Target, the N-terminal domain of the Vibrio co-chaperone DjlA: MKMENNYLTEVFTTKRSKENLVHALAKLAYADNQVDKTEIQIVQEIALQVGLGQEIPSQQEVKEIKILFDNREQEISFFKEAIRLAIVDENYSDIEREFLKSLSESFGWSKEDFSKLEEEQESLHWLKHTQTIELD

Starting nanobody: QVQLVESGGGLVQPGGRLRLSCAASGFEDIFESNQWYRQSPGTERELVAAIFDESDRKDYGDSVKGRFTISRDNAKTTVYLEMNSLKPEDTATYYCSAFDEFWLYWGRGTQVTVSS

Folding the sequences together gives this model.
């Protein structure tokens, strides 16, 4: 998380909105019924970053929680973090991709807007990786 | 409790046809999307087809585009995959899935084997 500033606390300003973010990210990490340790650790780091502590809900607990955000800025920020989460372990599976596509449809996003955000996040990931390797 | 049950798999010759069905039970409302995935041993599950409720948009994997068709019945309780012009490389376990804004649900899978 050192490569991102702490903008999440500016977008998710209430405890409930921070919980919504963490719950939605946890649902993504559980999406294929396989526990991905790296993704869960990243969700734990995000939870800590926004002030919720280290413990995230279990798979069973998140099943009962509907994914809701207060506004488009929260949705955008969630999708940015979700795509980053899915890409960071180089395992952006078809399952995770379709989960996010389905959720974007439920939020009323056009497929063009979602695809553009996805492409932007993939490009940013590549740029950060390139800059890290170059070190100068 | 949401349950998804696939049926319609089996052995078919190259060039043949199959229709897979995925029956859903235990849900209160409508799925936002439904998908078919497939998996061969030693590989990750790959998307075969998806259908979205609100837009009625359909997405297909490149290798099946033009040969397979995803659809839902009017009650949206059963999802279908029409598979035409089947090839040996279509041999896999096929899984249905559904998303309802709470969770992504999975069926147990049905085997499709395309072989002479």
């Amino acid at each position: 998380m050192k490569m991102e500033n702490n903008y999440l606390t500016e977008v998710f300003t209430t405890k409930r909105s921070k919980e919504n973010l963490v719950h939605a990210l946890a649902k993504l990490a559980y999406a294929d019924n396989q526990v991905d340790k790296t993704e869960i650790q990243i969700v734990q780091e995000i939870a800590l970053q926004v002030g919720l502590g280290q413990e995230i809900p279990s798979q069973q607990e998140v099943k009962e929680i509907k994914i809701l955000f207060d506004n488009r800025e929260q949705e955008i920020s969630f999708f940015k973090e979700a795509i980053r989460l899915a890409i960071v372990d180089e395992n952006y599976s078809d399952i995770e991709r379709e989960f996010l596509k389905s959720l974007s449809e439920s939020f009323g996003w056009s497929k063009e807007d979602f695809s553009k955000l996805e492409e932007e996040q993939e490009s940013l990931h590549w740029l950060k990786h390139t800059q890290t390797i170059e070190l100068d | 409790q949401v349950q998804l049950v696939e049926s319609g798999g089996g052995l078919v010759q190259p060039g043949g046809r199959l229709r897979l069905s995925c029956a859903a039970s235990g849900f209160e409302d409508i799925f936002e999307s439904n998908q078919w995935y497939r998996q061969s041993p030693g590989t990750e599950r790959e998307l075969v087809a998806a259908i979205f409720d609100e837009s009625d948009r359909k997405d297909y994997g490149d290798s099946v585009k033009g040969r397979f068709t995803i659809s839902r019945d009017n009650a949206k309780t059963t999802v279908y995959l029409e598979m035409n012009s089947l090839k040996p490389e279509d041999t896999a376990t096929y899984y249905c899935s559904a998303f309802d804004e709470f969770w992504l649900y999975w069926g147990r899978g049905t085997q499709v084997t395309v072989s002479s």

The site was mostly helical. The nanobody's framework, CDR1 and CDR2 lay along the target helix spanning Asp94 to Ser106, while CDR3 also reached target Lys27 and the stretch from Gln59 to Lys66. Numbering is sequential along each chain, not by an antibody scheme. All structures and effects here came from prediction, and no binding was measured.

## Mutant 1: A50S, F52D

A50S with F52D in CDR2 ranked lower than the starting sequence, with no reliable pose. Ala50 had only grazed target Glu98, but Phe52 had covered target Lys101, Ser102 and Glu105. Aspartate probably cost that packing while putting negative charge near two glutamates.

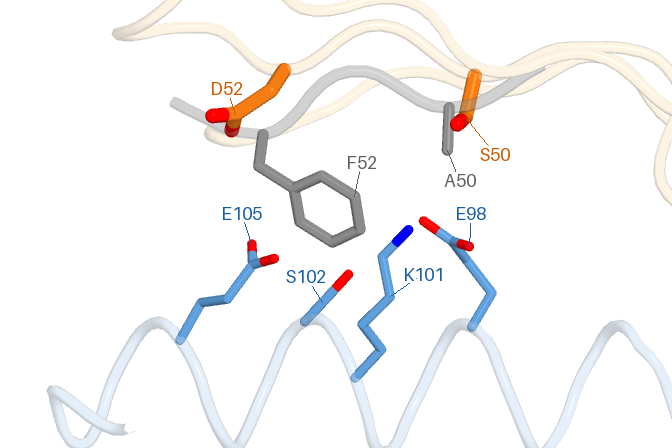
F52D and A50S beside target Glu98, Lys101, Ser102 and Glu105, with old side chains gray, new ones orange and target residues blue. These views use one predicted model apiece and draw its polar contacts as dashes; the discussion ignores those that don't recur across predictions.

## Mutant 2: E32L

The CDR1 change E32L was predicted to be beneficial and became the parent sequence. Both side chains rested on target Ser106, and leucine may have suited the spot because it buries no charge. The contacts alone did not explain the gain, since binder Glu101 lost its hydrogen bond to Ser106.

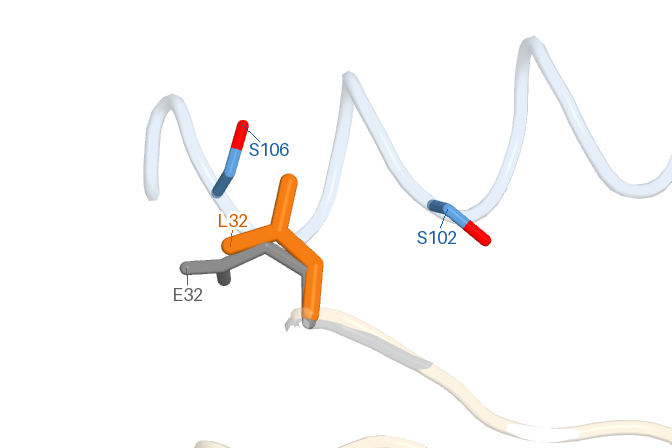
E32L with target Ser102 and Ser106.

## Mutant 3: S33R, F99Y

With S33R and F99Y, predicted binding was far weaker and the placement uncertain. Ser33 in CDR1 had hydrogen-bonded to target Ser102, and CDR3's Phe99 had packed against the target's own Phe99, Ser102 and Leu103. Either a long arginine or an added hydroxyl could have crowded this area.

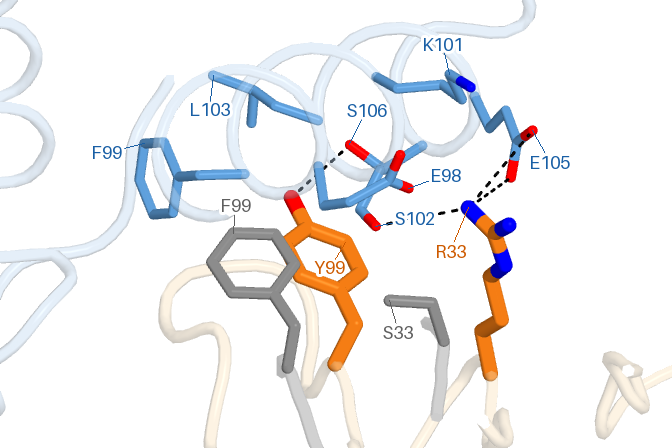
S33R and F99Y near target Phe99, Ser102, Leu103 and Ser106.

## Mutant 4: F99T, W103Q

The modelled interface deteriorated with F99T and W103Q in CDR3. Thr99 no longer reached target Leu103. Where Trp103 had spanned target Gln59, Val62 and Lys63, glutamine kept only Lys63. Removing two aromatics presumably left too little nonpolar surface buried.

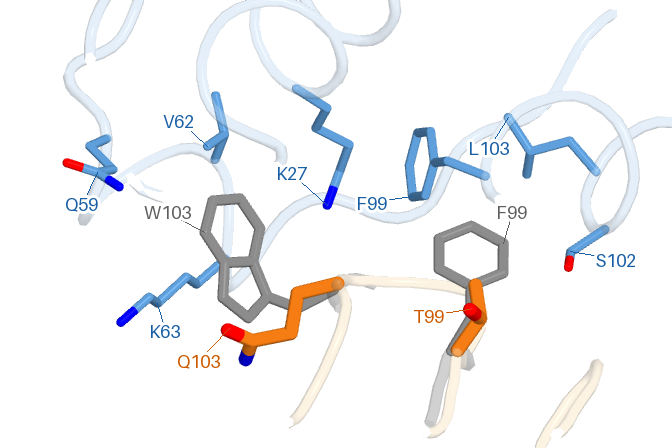
F99T and W103Q with target Gln59, Val62, Lys63, Phe99 and Leu103.

## Mutant 5: F52Y, E54K

F52Y plus E54K in CDR2 ranked higher, and both entered the parent sequence. Tyr52 kept the ring's packing on target Lys101, Ser102 and Glu105 and added a hydrogen bond to Glu98. Lys54 made only glancing contact but replaced a negative charge near target Glu105. Either could have helped.

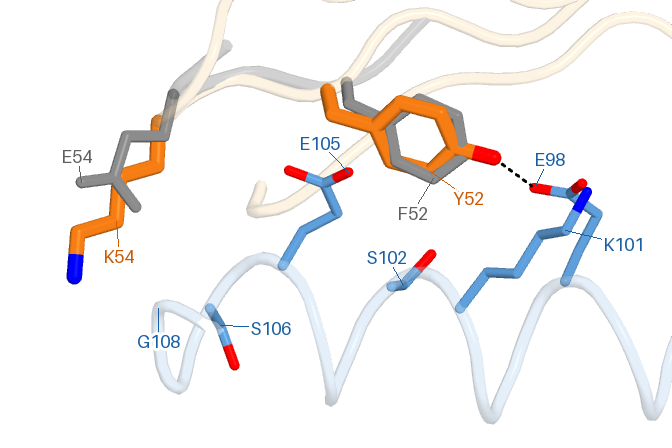
F52Y and E54K with target Glu98, Lys101, Ser102, Glu105 and Ser106.

## Mutant 6: D59L, F102L

D59L with F102L was predicted to be strongly deleterious, giving no dependable pose. Asp59 in CDR2 had formed salt bridges with target Lys101 and Lys111, which leucine cannot do. Phe102 in CDR3 had lain on target Glu64, Ile65 and Lys66. This mutant alone could not separate the two effects.

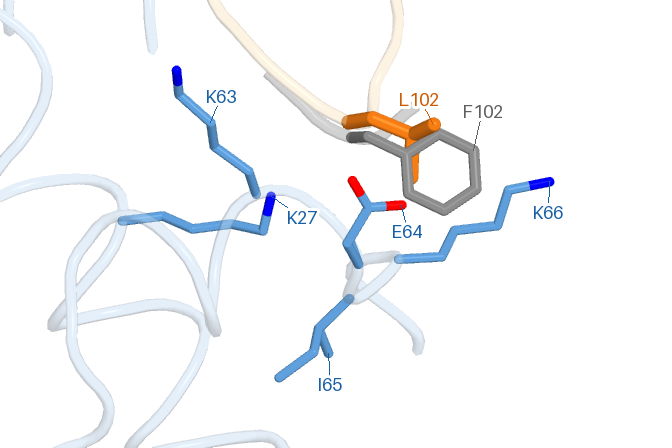
F102L near target Lys27, Glu64, Ile65 and Lys66.

## Mutant 7: E101N, F102L

Pairing E101N with F102L made predicted binding stronger, and both were carried forward. Asn101 gave up glutamate's salt bridge to target Lys66 but hydrogen-bonded to the backbone of target Ile65 and Ile67, while its own backbone bonded to target Lys27. Leu102 settled against target Ala24, Lys27, Ile67, Phe99 and Leu103, a largely hydrophobic pocket suited to a branched side chain. That cast suspicion on D59L in mutant 6, although Leu102 may have needed Asn101.

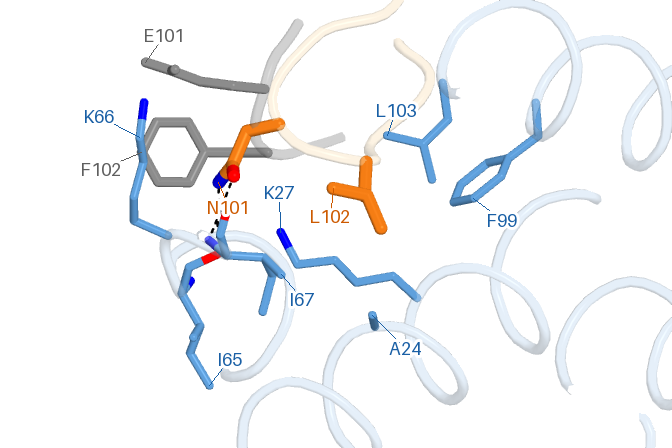
E101N and F102L, with the old binder overlaid on the new pose, among target Ala24, Lys27, Ile65, Ile67, Phe99 and Leu103.

## Mutant 8: D53T, L104F

The modelled interface improved with D53T and L104F, giving a new parent sequence. Position 53 in CDR2 made no steady contact with either residue. In CDR3, Leu104 had packed on target Phe99, whereas the larger ring also covered Ile95 and Glu98. This extra packing was the likelier cause, though it was not tested separately.

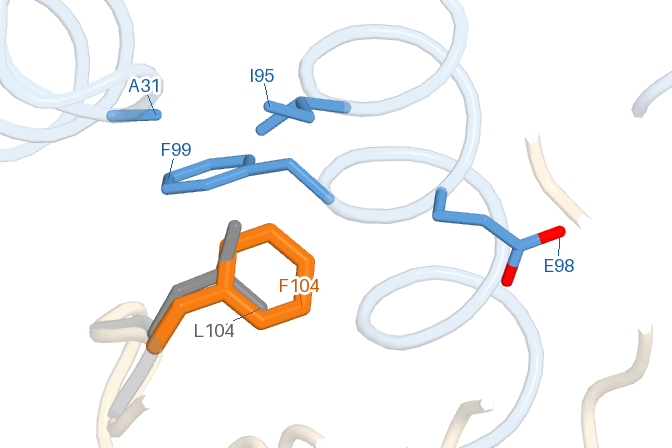
L104F with target Ala31, Ile95, Glu98 and Phe99.

## Mutant 9: F99L

F99L on its own ranked lower. Leucine scarcely reached target Phe99 and Ser102 and lost Leu103, and binder Gln35 lost a hydrogen bond to Ser102. As with threonine earlier, a smaller side chain seemed unable to fill the ring's space.

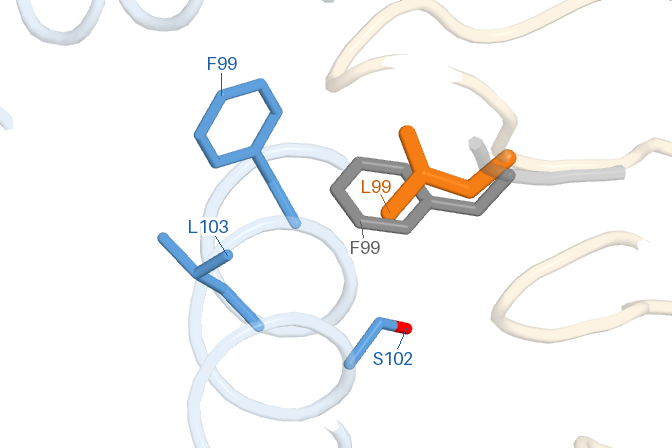
F99L with target Phe99, Ser102 and Leu103.

## Mutant 10: S33F, R57S

Predicted binding was much weaker with S33F and R57S, and no convincing pose emerged. The changes removed Ser33's hydrogen bond to target Ser102 and the salt bridge from Arg57 in CDR2 to target Glu105. A second setback with a bulky residue at 33 suggested limited room, but neither was tried alone.

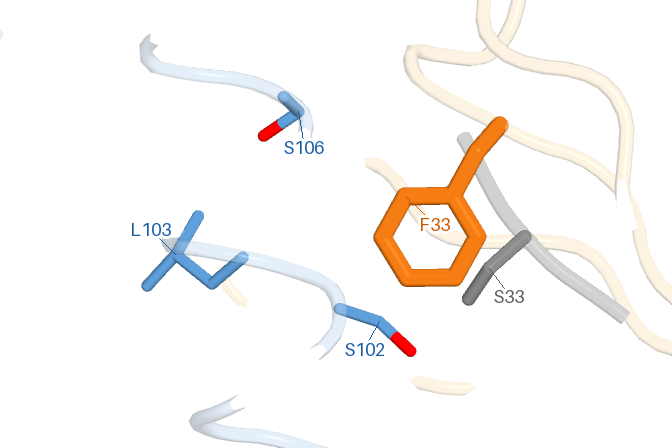
S33F near target Ser102, Leu103 and Ser106.

## Mutant 11: L102T, Y105W

The CDR3 changes L102T and Y105W were predicted to be deleterious. Thr102 left the hydrophobic pocket, instead touching target Lys66 and hydrogen-bonding to Lys27 and the Lys63 backbone. Those bonds apparently did not replace leucine's packing. Tyr105 had only brushed target Lys63, and tryptophan found no lasting contact.

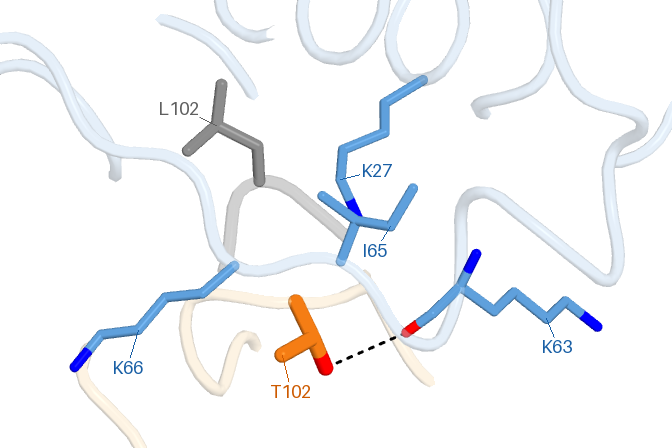
L102T, with the old binder overlaid on the new pose, beside target Lys27, Lys63, Ile65 and Lys66.

## Mutant 12: Y105R

Y105R alone made the modelled interface deteriorate. Arginine had no stable contact, yet binder Asn101 lost its bonds to target Lys27 and Ile65, and Leu102 lost target Ala24. Tyr105 may therefore have supported the shape of CDR3, which could also have mattered in mutant 11.

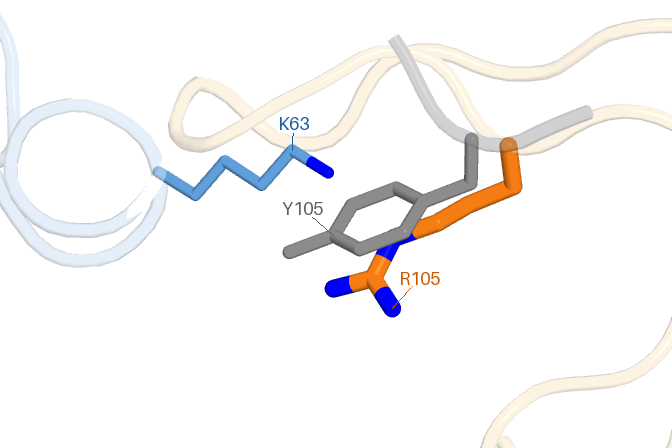
Y105R near target Lys63.

## Mutant 13: Y52R, N101D

Y52R with N101D ranked far lower and could not be placed reliably. Arginine removed the ring that had packed along the target helix and bonded to Glu98. Aspartate lacks asparagine's side-chain hydrogen-bond donor, which may have mattered beside the target backbone at Ile65 and Ile67.

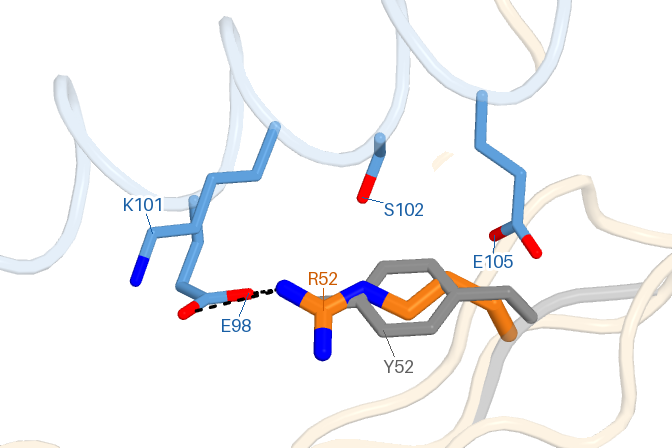
Y52R with target Glu98, Lys101, Ser102 and Glu105.

## Mutant 14: N101R, W103Q

For N101R and W103Q, predicted binding was weaker. Arg101 merely skimmed target Lys27, Glu64 and Ile65, losing asparagine's hydrogen bonds. Gln103 bonded to Lys27 but gave up tryptophan's packing on Lys27, Gln59 and Lys63. Both losses plausibly contributed.

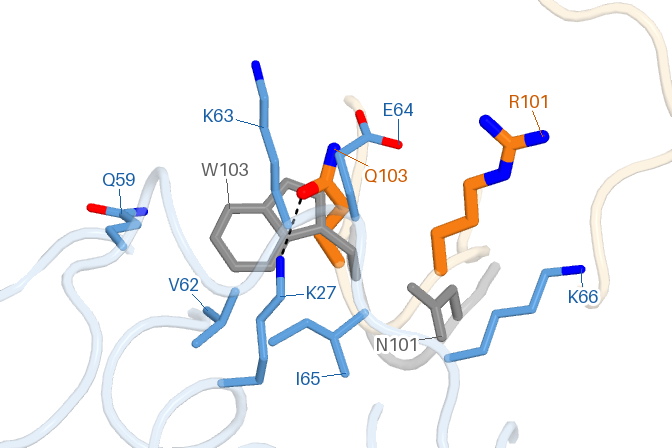
N101R and W103Q with target Lys27, Gln59, Lys63, Glu64 and Ile65.

## Mutant 15: Y52S, L102P

Y52S with L102P was predicted to be highly deleterious. The pose shifted, with Ser52 holding just a hydrogen bond to target Glu105 and Pro102 lying on target Lys66, outside the pocket. Losing packing in both CDR2 and CDR3 probably let the nanobody move.

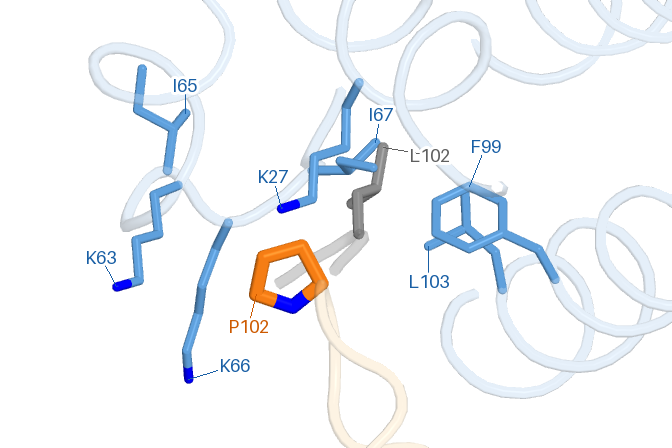
L102P near target Lys27, Lys66, Ile67, Phe99 and Leu103.

## Final design

Mutant 8 was the best overall, combining E32L, F52Y, D53T, E54K, E101N, F102L and L104F. It ranked far higher than the start and had a confidently predicted interface.

Final sequence: QVQLVESGGGLVQPGGRLRLSCAASGFEDIFLSNQWYRQSPGTERELVAAIYTKSDRKDYGDSVKGRFTISRDNAKTTVYLEMNSLKPEDTATYYCSAFDNLWFYWGRGTQVTVSS

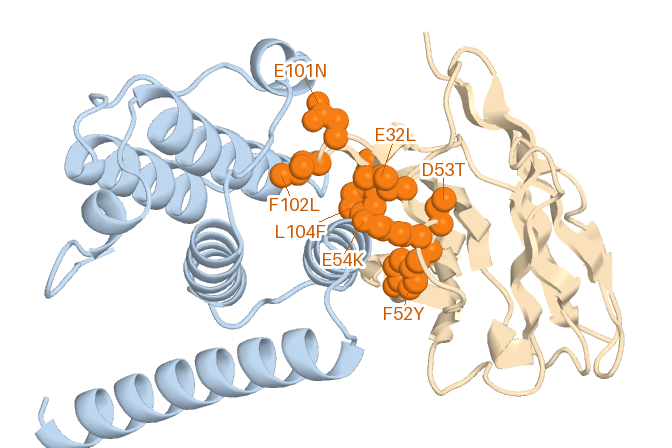
The final complex, with the target pale blue, the binder pale orange and side chains differing from the start as orange spheres.

## What the target wants

The predictions favored hydrophobic CDR3 side chains around target Ile95, Phe99 and Leu103: phenylalanine at binder positions 99 and 104, and leucine at 102. Next to them, they favored Asn101 to bond with the target loop's backbone and Trp103 to cover the target's Lys27 and Lys63.

Along the target helix, they favored binder Leu32 over glutamate, a small Ser33 facing target Ser102, and Tyr52 for both packing and a hydrogen bond. The preferred designs also kept binder Arg57 paired with target Glu105 and binder Asp59 with target Lys101.

The models argued against shrinking binder Phe99 or replacing Tyr105 with arginine, each tested alone. Less certainly, because the changes came in pairs, they disfavored bulk at 33, non-aromatic residues at 52, charge at 101, threonine or proline at 102, glutamine at 103 and loss of either salt bridge.